# Reading changes at a nanobody interface with a DUF433 protein

The starting design is a nanobody modelled against a bacterial DUF433 domain-containing protein. None of these binders has been made or tested, and every structure and outcome is a prediction.

Target: MSISIVAEPAPLTVDADGVIRVGGTRVTLDTIVAAFLDGATAEEIAQQYPSLDLADIYAAISYYLRHRPEVEAYLQQRRRLAEEVRRENERRFAPHGVRARLLARRQRRG

Starting nanobody: QVQLVESGGGLVQAGGSLRLSCAASGSIANALILGWYRQAPGKQRELVAAIILRDPINYADSVKGRFTLSRDNAKNTVYLQMNSLKPEDTAVYYCNVQLERRYWGQGTQVTVSS

A model of the two together, with the target as the first chain:
């Protein structure tokens, strides 16, 4: 027998902003997990994202299923960061936000 | 809340070695991502090395084979062993630990002279 059983690492990388991407592509772990939880098969995901190898999609899903607490915490952190960026943009550019208007007045007047 | 304190930076001649340490004030055993970033003067912060969800270690191409990332969960410490240092490795090195949120150290200066 010439087959060696070796654990293969998940095809995940992290970019400079702390975003986990899959298979050496720009597609995020967030995207794969969200599609999976919405009921998409790995094959359907591969058709939506042609840059992804099907094996890498299956590996990412398998990794999620084996590490749900860690991946879900990561995804929650990602959502919190996105929400914080949205709030900051609303404070700077929204004309009628009551909370943002009050904060802007206090910061300017001291 | 987790505080991160880097140490081990300094001035070293090209070809030399340094070992950076990042001590965390709380447990890092369940960290989602942990590693090191660096920022040279006038440049954007870039990834040096990270452990992603325990596996695999992700190294910048410019440091592969020279730098080694490791962790000691019992001591809540992350290490970066830097060998064969080059002047272009000169930067402030920052520890990053991603738990329920992202935690950053204040940085340690590494200066590699010719």
């Amino acid at each position: 027998m010439s087959i060696s059983i070796v654990a293969e690492p998940a095809p995940l990388t992290v970019d400079a902003d702390g975003v986990i991407r899959v298979g050496g592509t720009r597609v995020t772990l967030d995207t794969i997990v969200a599609a999976f939880l919405d009921g998409a098969t790995a094959e359907e995901i591969a058709q939506q994202y042609p840059s992804l190898d099907l094996a890498d999609i299956y590996a990412a899903i398998s990794y999620y299923l084996r590490h749900r607490p860690e991946v879900e915490a990561y995804l929650q952190q990602r959502r919190r960061l996105a929400e914080e960026v949205r709030r900051e943009n609303e404070r700077r550019f929204a004309p009628h936000g009551v909370r943002a208007r009050l904060l802007a007045r206090r910061q300017r007047r001291g | 809340q987790v505080q991160l304190v880097e140490s081990g930076g300094g001035l070293v001649q090209a070809g030399g070695s340094l070992r950076l340490s990042c001590a965390a004030s709380g447990s890092i055993a369940n960290a989602l991502i942990l590693g090191w970033y660096r920022q040279a003067p006038g440049k954007q912060r870039e990834l040096v090395a990270a452990i992603i969800l325990r596996d695999p270690i992700n190294y910048a191409d410019s440091v592969k084979g020279r730098f080694t990332l490791s962790r000691d969960n019992a001591k809540n410490t992350v290490y970066l062993q830097m060998n064969s240092l080059k002047p272009e490795d000169t930067a402030v090195y920052y520890c990053n630990v991603q738990l329920e949120r992202r935690y950053w150290g204040q940085g340690t200066q590494v200066t590699v002279s010719s």

Numbering runs sequentially along each chain and follows no antibody scheme.

The nanobody spans the target's strands and a neighbouring helical surface. Binder Ile33 in CDR1 and Ile52 in CDR2 both cover target Val14 and Ile20, while binder Leu32 and Leu53 lie against the helices. Framework Tyr37 and CDR3 Arg102 hydrogen-bond to the target backbone at Asp15 and Asp17, respectively.

All changes are in the binder. Each mutant is built from, and compared with, the incumbent: the best design so far.

## 1. Leu53→Lys + Gln98→Met

What happens when CDR2 gains a positive charge and CDR3 loses an amide?

Result: The mutant ranks far lower, with no reliable placement on the target. In the incumbent, Leu53 packs against target Ile20, Tyr63 and Glu70, and Gln98 hydrogen-bonds to target Gln77. Lysine would bring charge to a partly hydrophobic site, and methionine cannot replace that bond. Either could be responsible.

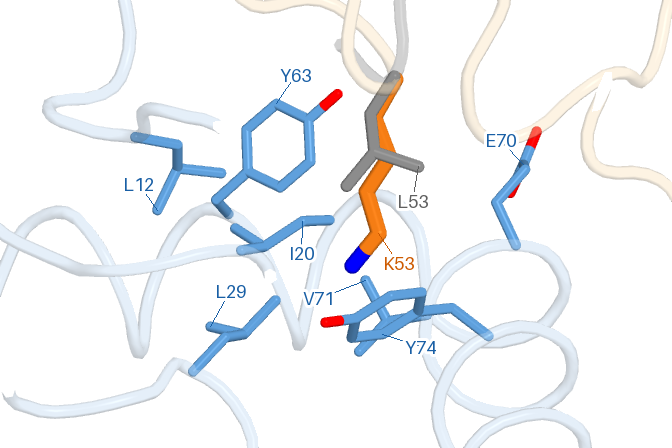
Leu53→Lys laid onto the earlier pose near target Ile20, Tyr63 and Glu70, with the old side chain gray, the new one orange and target residues blue. Throughout, dashed lines are the polar contacts of just the one model drawn; only those that persist from model to model count as bonds in the text.

## 2. Leu53→Arg + Asp55→Ser

How do arginine and serine fare in CDR2?

Result: The pair is predicted to impair binding. The binding arrangement is again too uncertain to interpret. Asp55 only grazes target Ala10 and Tyr63, so replacing the well-packed Leu53 is the likelier cause, though this is not isolated. The starting design remains the incumbent.

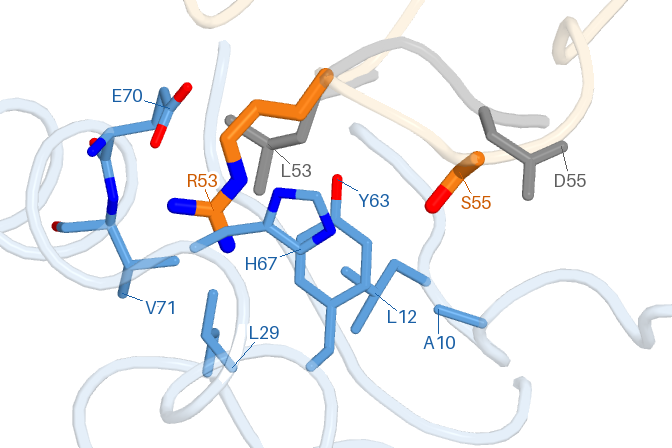
Leu53→Arg + Asp55→Ser laid onto the earlier pose near target Ala10, Tyr63 and Glu70.

## 3. Asn58→Gln + Arg101→Asn

What do a longer amide in CDR2 and a neutral one in CDR3 offer?

Result: This mutant ranks far higher and becomes the incumbent. Gln58 keeps asparagine's contact with target Thr13 and also reaches Val14, hydrogen-bonding to its backbone. Arg101 only brushes target Gln77, whereas Asn101 hydrogen-bonds to target Arg80, plausibly a better partner for an amide than for another arginine.

Elsewhere, binder Leu32 gains target Val71, binder Ile52 gains target Tyr63, and binder Gln98 trades its bond with target Gln77 for packing on Tyr74. The two changes share the credit.

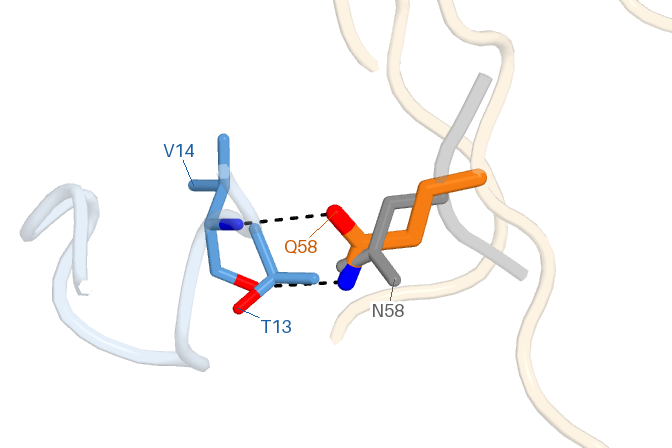
Asn58→Gln beside target Thr13 and Val14.

## 4. Gln98→Met

With Gln98 now resting on target Tyr74, does a hydrophobic side chain suit this CDR3 position?

Result: Methionine is expected to hurt. It keeps Tyr74 and adds target Gln77, while binder Arg102 moves its backbone partner from target Asp17 to Gly18. These contacts do not clearly explain the loss, and Gln98 stays.

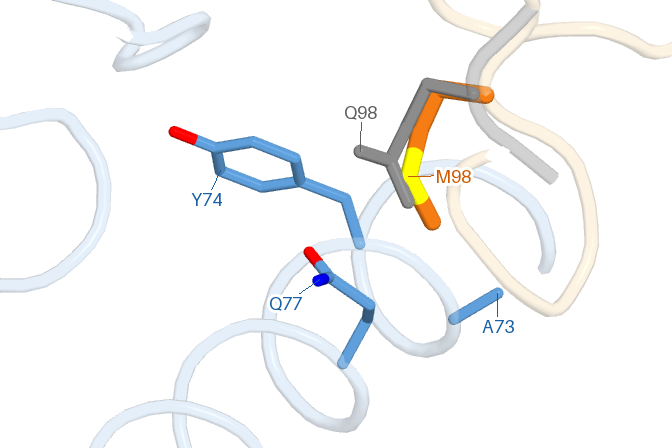
Gln98→Met beside target Tyr74 and Gln77.

## 5. Leu32→Tyr + Asp55→Asn

How does an aromatic ring in CDR1 combine with a neutral amide in CDR2?

Result: Predicted binding is greatly impaired. Leu32 nestles among target Ile20, Glu70, Val71 and Tyr74, but Tyr32 reaches only Ala73 and Tyr74, suggesting that the ring does not fit the same space. Asn55 gains a hydrogen bond to the backbone of target Ala10, while binder Ile52 loses target Leu12 and Tyr63. Neither change is kept.

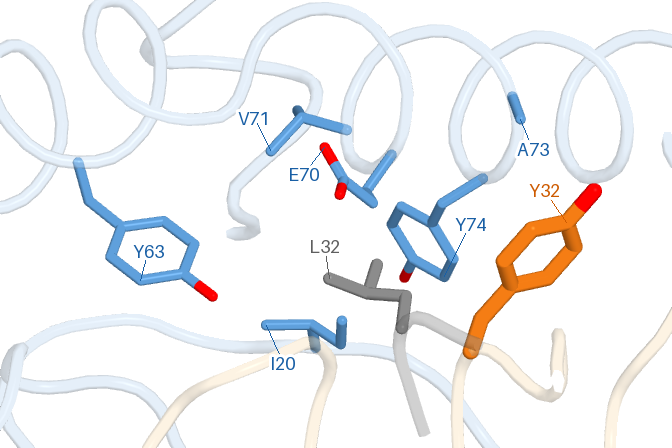
Leu32→Tyr near target Ile20, Val71, Ala73 and Tyr74.

## 6. Asn30→Asp + Gln98→Arg

What follows from adding a negative charge to CDR1 and a positive one to CDR3?

Result: The mutant ranks far lower, and its position on the target is unresolved. Asn30 lies at the fringe of target Glu70, which could repel an aspartate. Arginine may also be too bulky or too highly charged for Gln98's place against target Tyr74. Both explanations are tentative.

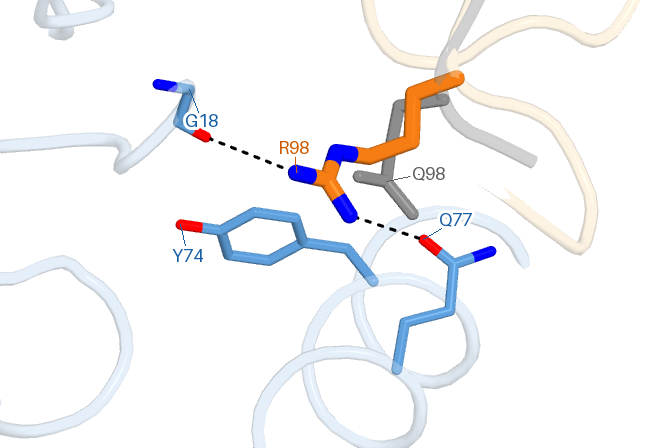
Gln98→Arg near target Gly18, Tyr74 and Gln77.

## 7. Asp55→Leu

What does leucine do at a CDR2 position that scarcely meets the target?

Result: The change is predicted to improve binding and joins the incumbent. Where aspartate merely skims target Tyr63, leucine packs against Pro9, Ala10, Leu12 and Tyr63. Covering this largely nonpolar patch with a hydrophobic side chain probably explains the gain.

The loop also adjusts. Binder Ile52 and Leu53 give up packing on target Tyr63, Leu53's backbone hydrogen-bonds to it, and binder Arg54 reaches target His67.

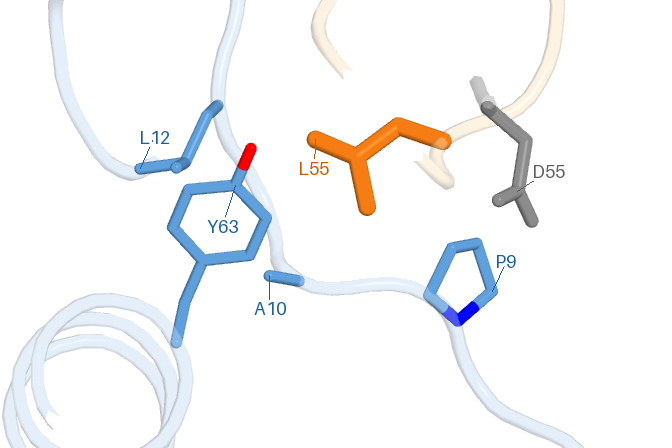
Asp55→Leu among target Pro9, Ala10, Leu12 and Tyr63.

## 8. Asn30→Ser + Arg102→Leu

How much do these side chains in CDR1 and CDR3 matter?

Result: The ranking is essentially unchanged, so the incumbent stands. Serine, like asparagine, hardly meets target Glu70. Leu102 gives up arginine's hydrogen bond to the backbone of target Asp17 and only grazes Gln77. That bond appears dispensable, unless the two changes offset each other.

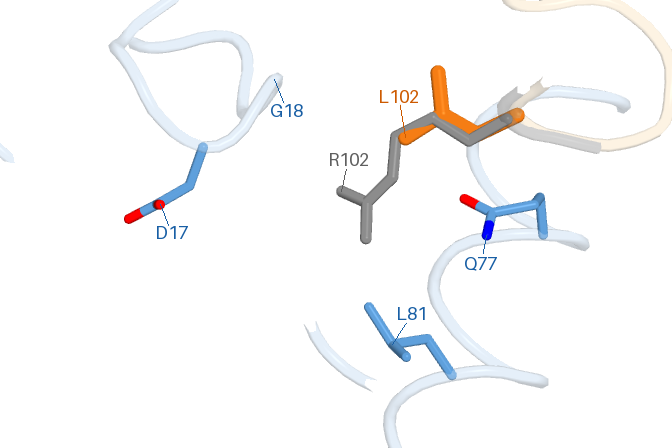
Arg102→Leu near target Asp17 and Gln77.

## 9. Ile52→Leu

Does the position of the branch matter in this CDR2 side chain?

Result: Leucine is expected neither to help nor to hurt. It loses target Thr13 but still covers Leu12, Val14 and Ile20, so similar size and hydrophobicity seem sufficient. The incumbent keeps Ile52.

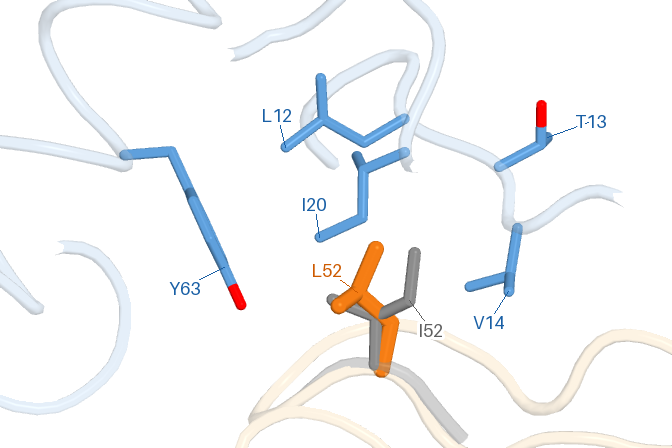
Ile52→Leu against target Leu12, Val14 and Ile20.

## 10. Asn30→Asp + Leu55→Tyr

What is the effect of an acid in CDR1 alongside a larger side chain in CDR2?

Result: Together they rank lower. Asp30 puts a negative charge close to target Glu70. Tyr55 keeps target Ala10, Leu12 and Tyr63 but exchanges Pro9 for Pro11, and binder Pro56 loses Pro9 too. Repulsion, disturbed packing or both could account for the drop.

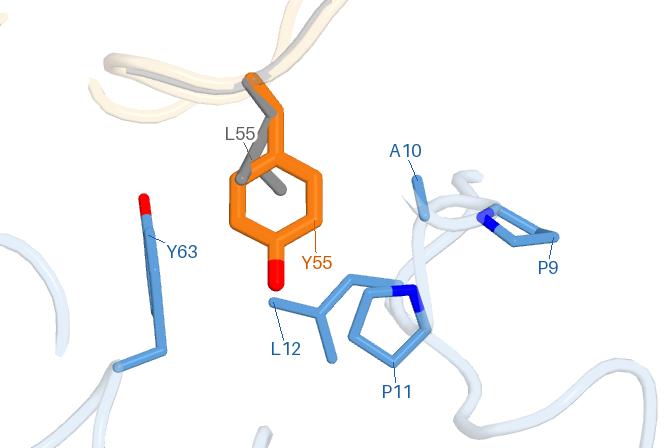
Leu55→Tyr near target Pro9, Ala10, Pro11, Leu12 and Tyr63.

## 11. Ile52→Tyr

How does the target's strand surface respond to an aromatic ring?

Result: Tyrosine is predicted to impair binding severely, and no dependable complex emerges. Isoleucine fits against target Leu12, Thr13, Val14 and Ile20. Since leucine also serves here, the rigid ring and its hydroxyl are probably too large for the space.

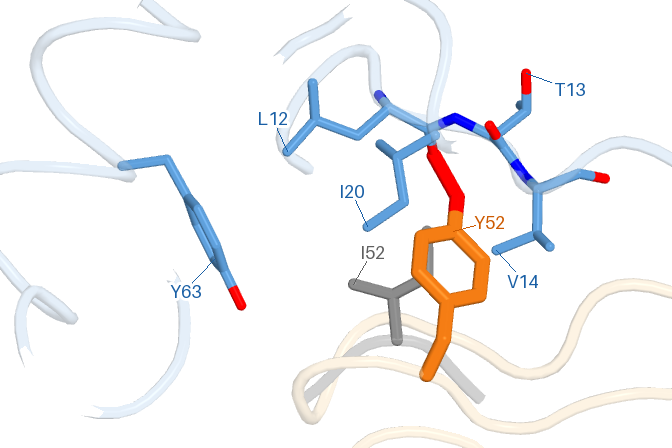
Ile52→Tyr near target Leu12, Thr13, Val14 and Ile20.

## 12. Leu32→Phe

What does a ring without a hydroxyl do at this CDR1 position?

Result: It ranks far lower. Leu32 contacts target Ile20, Tyr63, Glu70, Val71 and Tyr74. Phenylalanine retains only Tyr74 and lies over Ala73 and Gln77 instead, while binder Leu53 loses its backbone bond to target Tyr63. The displacement resembles that of Tyr32, pointing to ring size or shape as the problem.

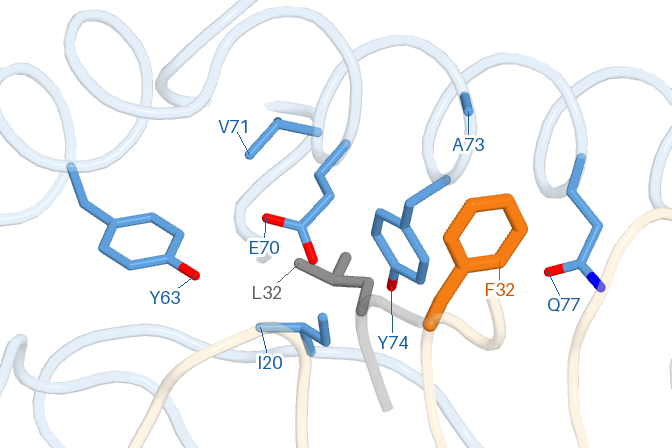
Leu32→Phe near target Ile20, Val71, Ala73, Tyr74 and Gln77.

## 13. Gln98→Met

Does methionine behave differently now that the incumbent carries Leu55?

Result: Here it is expected to hurt badly. Met98 again adds target Gln77 to the Tyr74 contact, but binder Leu32 leaves target Ile20, Tyr63 and Val71 and picks up Ala73. Binder Leu53 moves onto target Ile20 and Tyr63. The local gain seems to come at the expense of packing elsewhere.

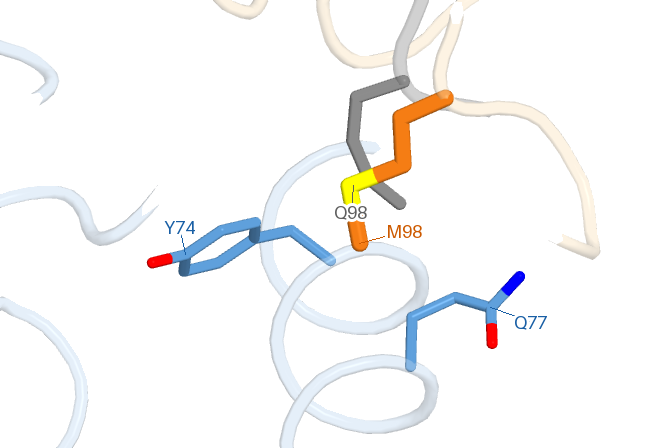
Gln98→Met against target Tyr74 and Gln77.

## 14. Leu53→Met + Arg54→His

How do methionine and histidine fit where CDR2 meets the helical surface?

Result: The mutant ranks about level with the incumbent and is not carried forward. Met53 preserves the backbone bond to target Tyr63 and the packing on Glu70, though it loses His67. His54 rests against target His67 as arginine does. Keeping most contacts probably explains the tolerance.

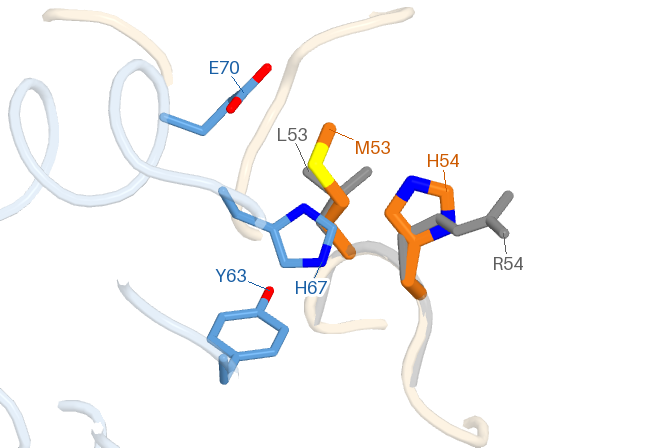
Leu53→Met + Arg54→His beside target Tyr63, His67 and Glu70.

## 15. Arg54→Tyr + Leu55→Phe

What do adjacent aromatic rings bring to CDR2?

Result: A large impairment of binding is predicted. Tyr54 maintains contact with target His67, but binder Leu53 loses it. Phe55 keeps target Leu12 and Tyr63 while letting go of Pro9 and Ala10. As with Tyr55, the ring seems to match this patch less well than leucine, although neither is tried alone.

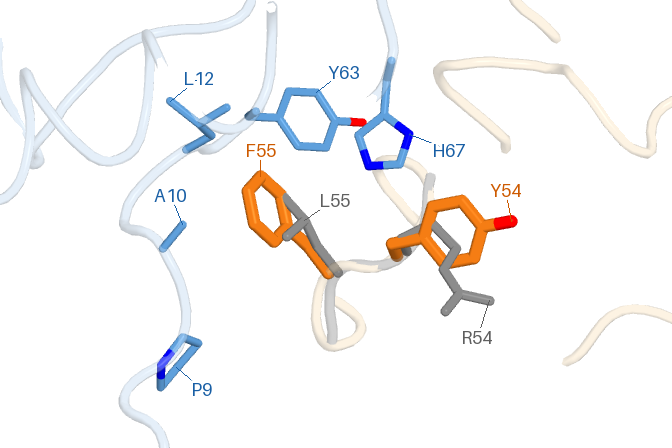
Arg54→Tyr + Leu55→Phe near target Pro9, Ala10, Leu12, Tyr63 and His67.

## 16. Gln98→Met + Glu100→Asp

What happens when methionine is paired with a shorter acid in CDR3?

Result: This combination ranks far lower. Position 100 hydrogen-bonds to target Arg80 through its own backbone, so aspartate preserves the bond. Met98 again lies on target Tyr74 and Gln77, and binder Leu32 again slips away from target Ile20, Tyr63 and Val71. Methionine alone is probably enough to explain the loss.

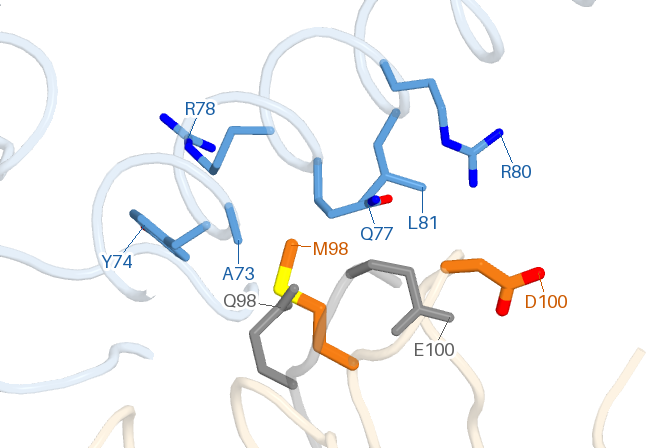
Gln98→Met + Glu100→Asp near target Tyr74, Gln77 and Arg80.

## 17. Ile52→Ser

How does a small polar side chain fare against the strands?

Result: Serine is expected to hurt greatly. Isoleucine's packing on target Leu12, Thr13, Val14 and Ile20 dwindles to a faint touch on Val14. Binder Leu32 also slides from target Ile20, Tyr63 and Glu70 toward Ala73 and Gln77. Together with the leucine and tyrosine mutants, this suggests that position 52 needs medium-sized hydrophobic bulk.

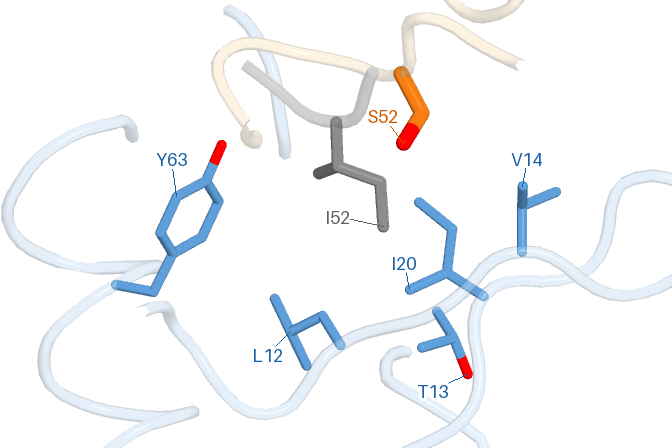
Ile52→Ser near target Leu12, Thr13, Val14 and Ile20.

## The best design

The best design is mutant 7, which carries Asp55→Leu + Asn58→Gln + Arg101→Asn. It ranks far higher than the start, and its interface is modelled with confidence.

Final nanobody: QVQLVESGGGLVQAGGSLRLSCAASGSIANALILGWYRQAPGKQRELVAAIILRLPIQYADSVKGRFTLSRDNAKNTVYLQMNSLKPEDTAVYYCNVQLENRYWGQGTQVTVSS

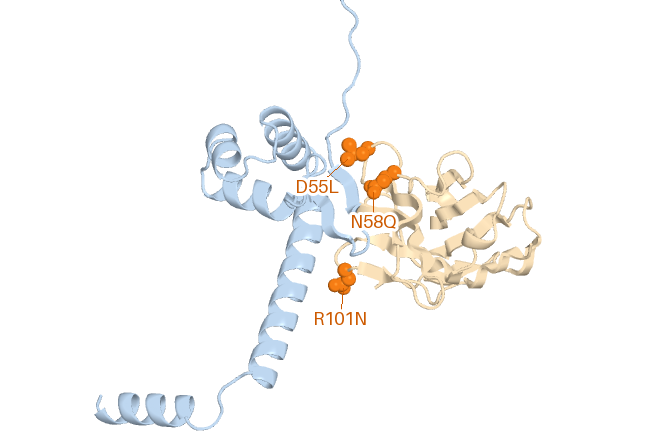
The whole final complex, with the target pale blue, the binder pale orange and side chains that differ from the start as orange spheres.

## What this target wants from a binder

The predictions favor medium-sized aliphatic side chains at the centre of the interface. Binder Leu32 fits between target Ile20 and the helical residues around Val71 and Tyr74. Isoleucine or leucine at binder position 52 covers target Leu12, Val14 and Ile20, and binder Leu55 extends the packing to target Pro9, Ala10 and Tyr63. Leucine or methionine suits binder position 53. Binder Ile33, Tyr37, Leu47 and Pro56 also make contact but are never varied.

Around this core, the predictions favor neutral amides: binder Gln58 for the backbone of target Val14 and binder Asn101 for target Arg80, supported as a pair, and binder Gln98 against target Tyr74. Binder Arg102 looks replaceable.

The clearest things to avoid in the binder are aromatic rings at 32 and 52, serine at 52 and methionine at 98. Positive charge at 53 or 98, aspartate at 30 and rings at 54 or 55 also look unfavorable, though each appears only alongside another change.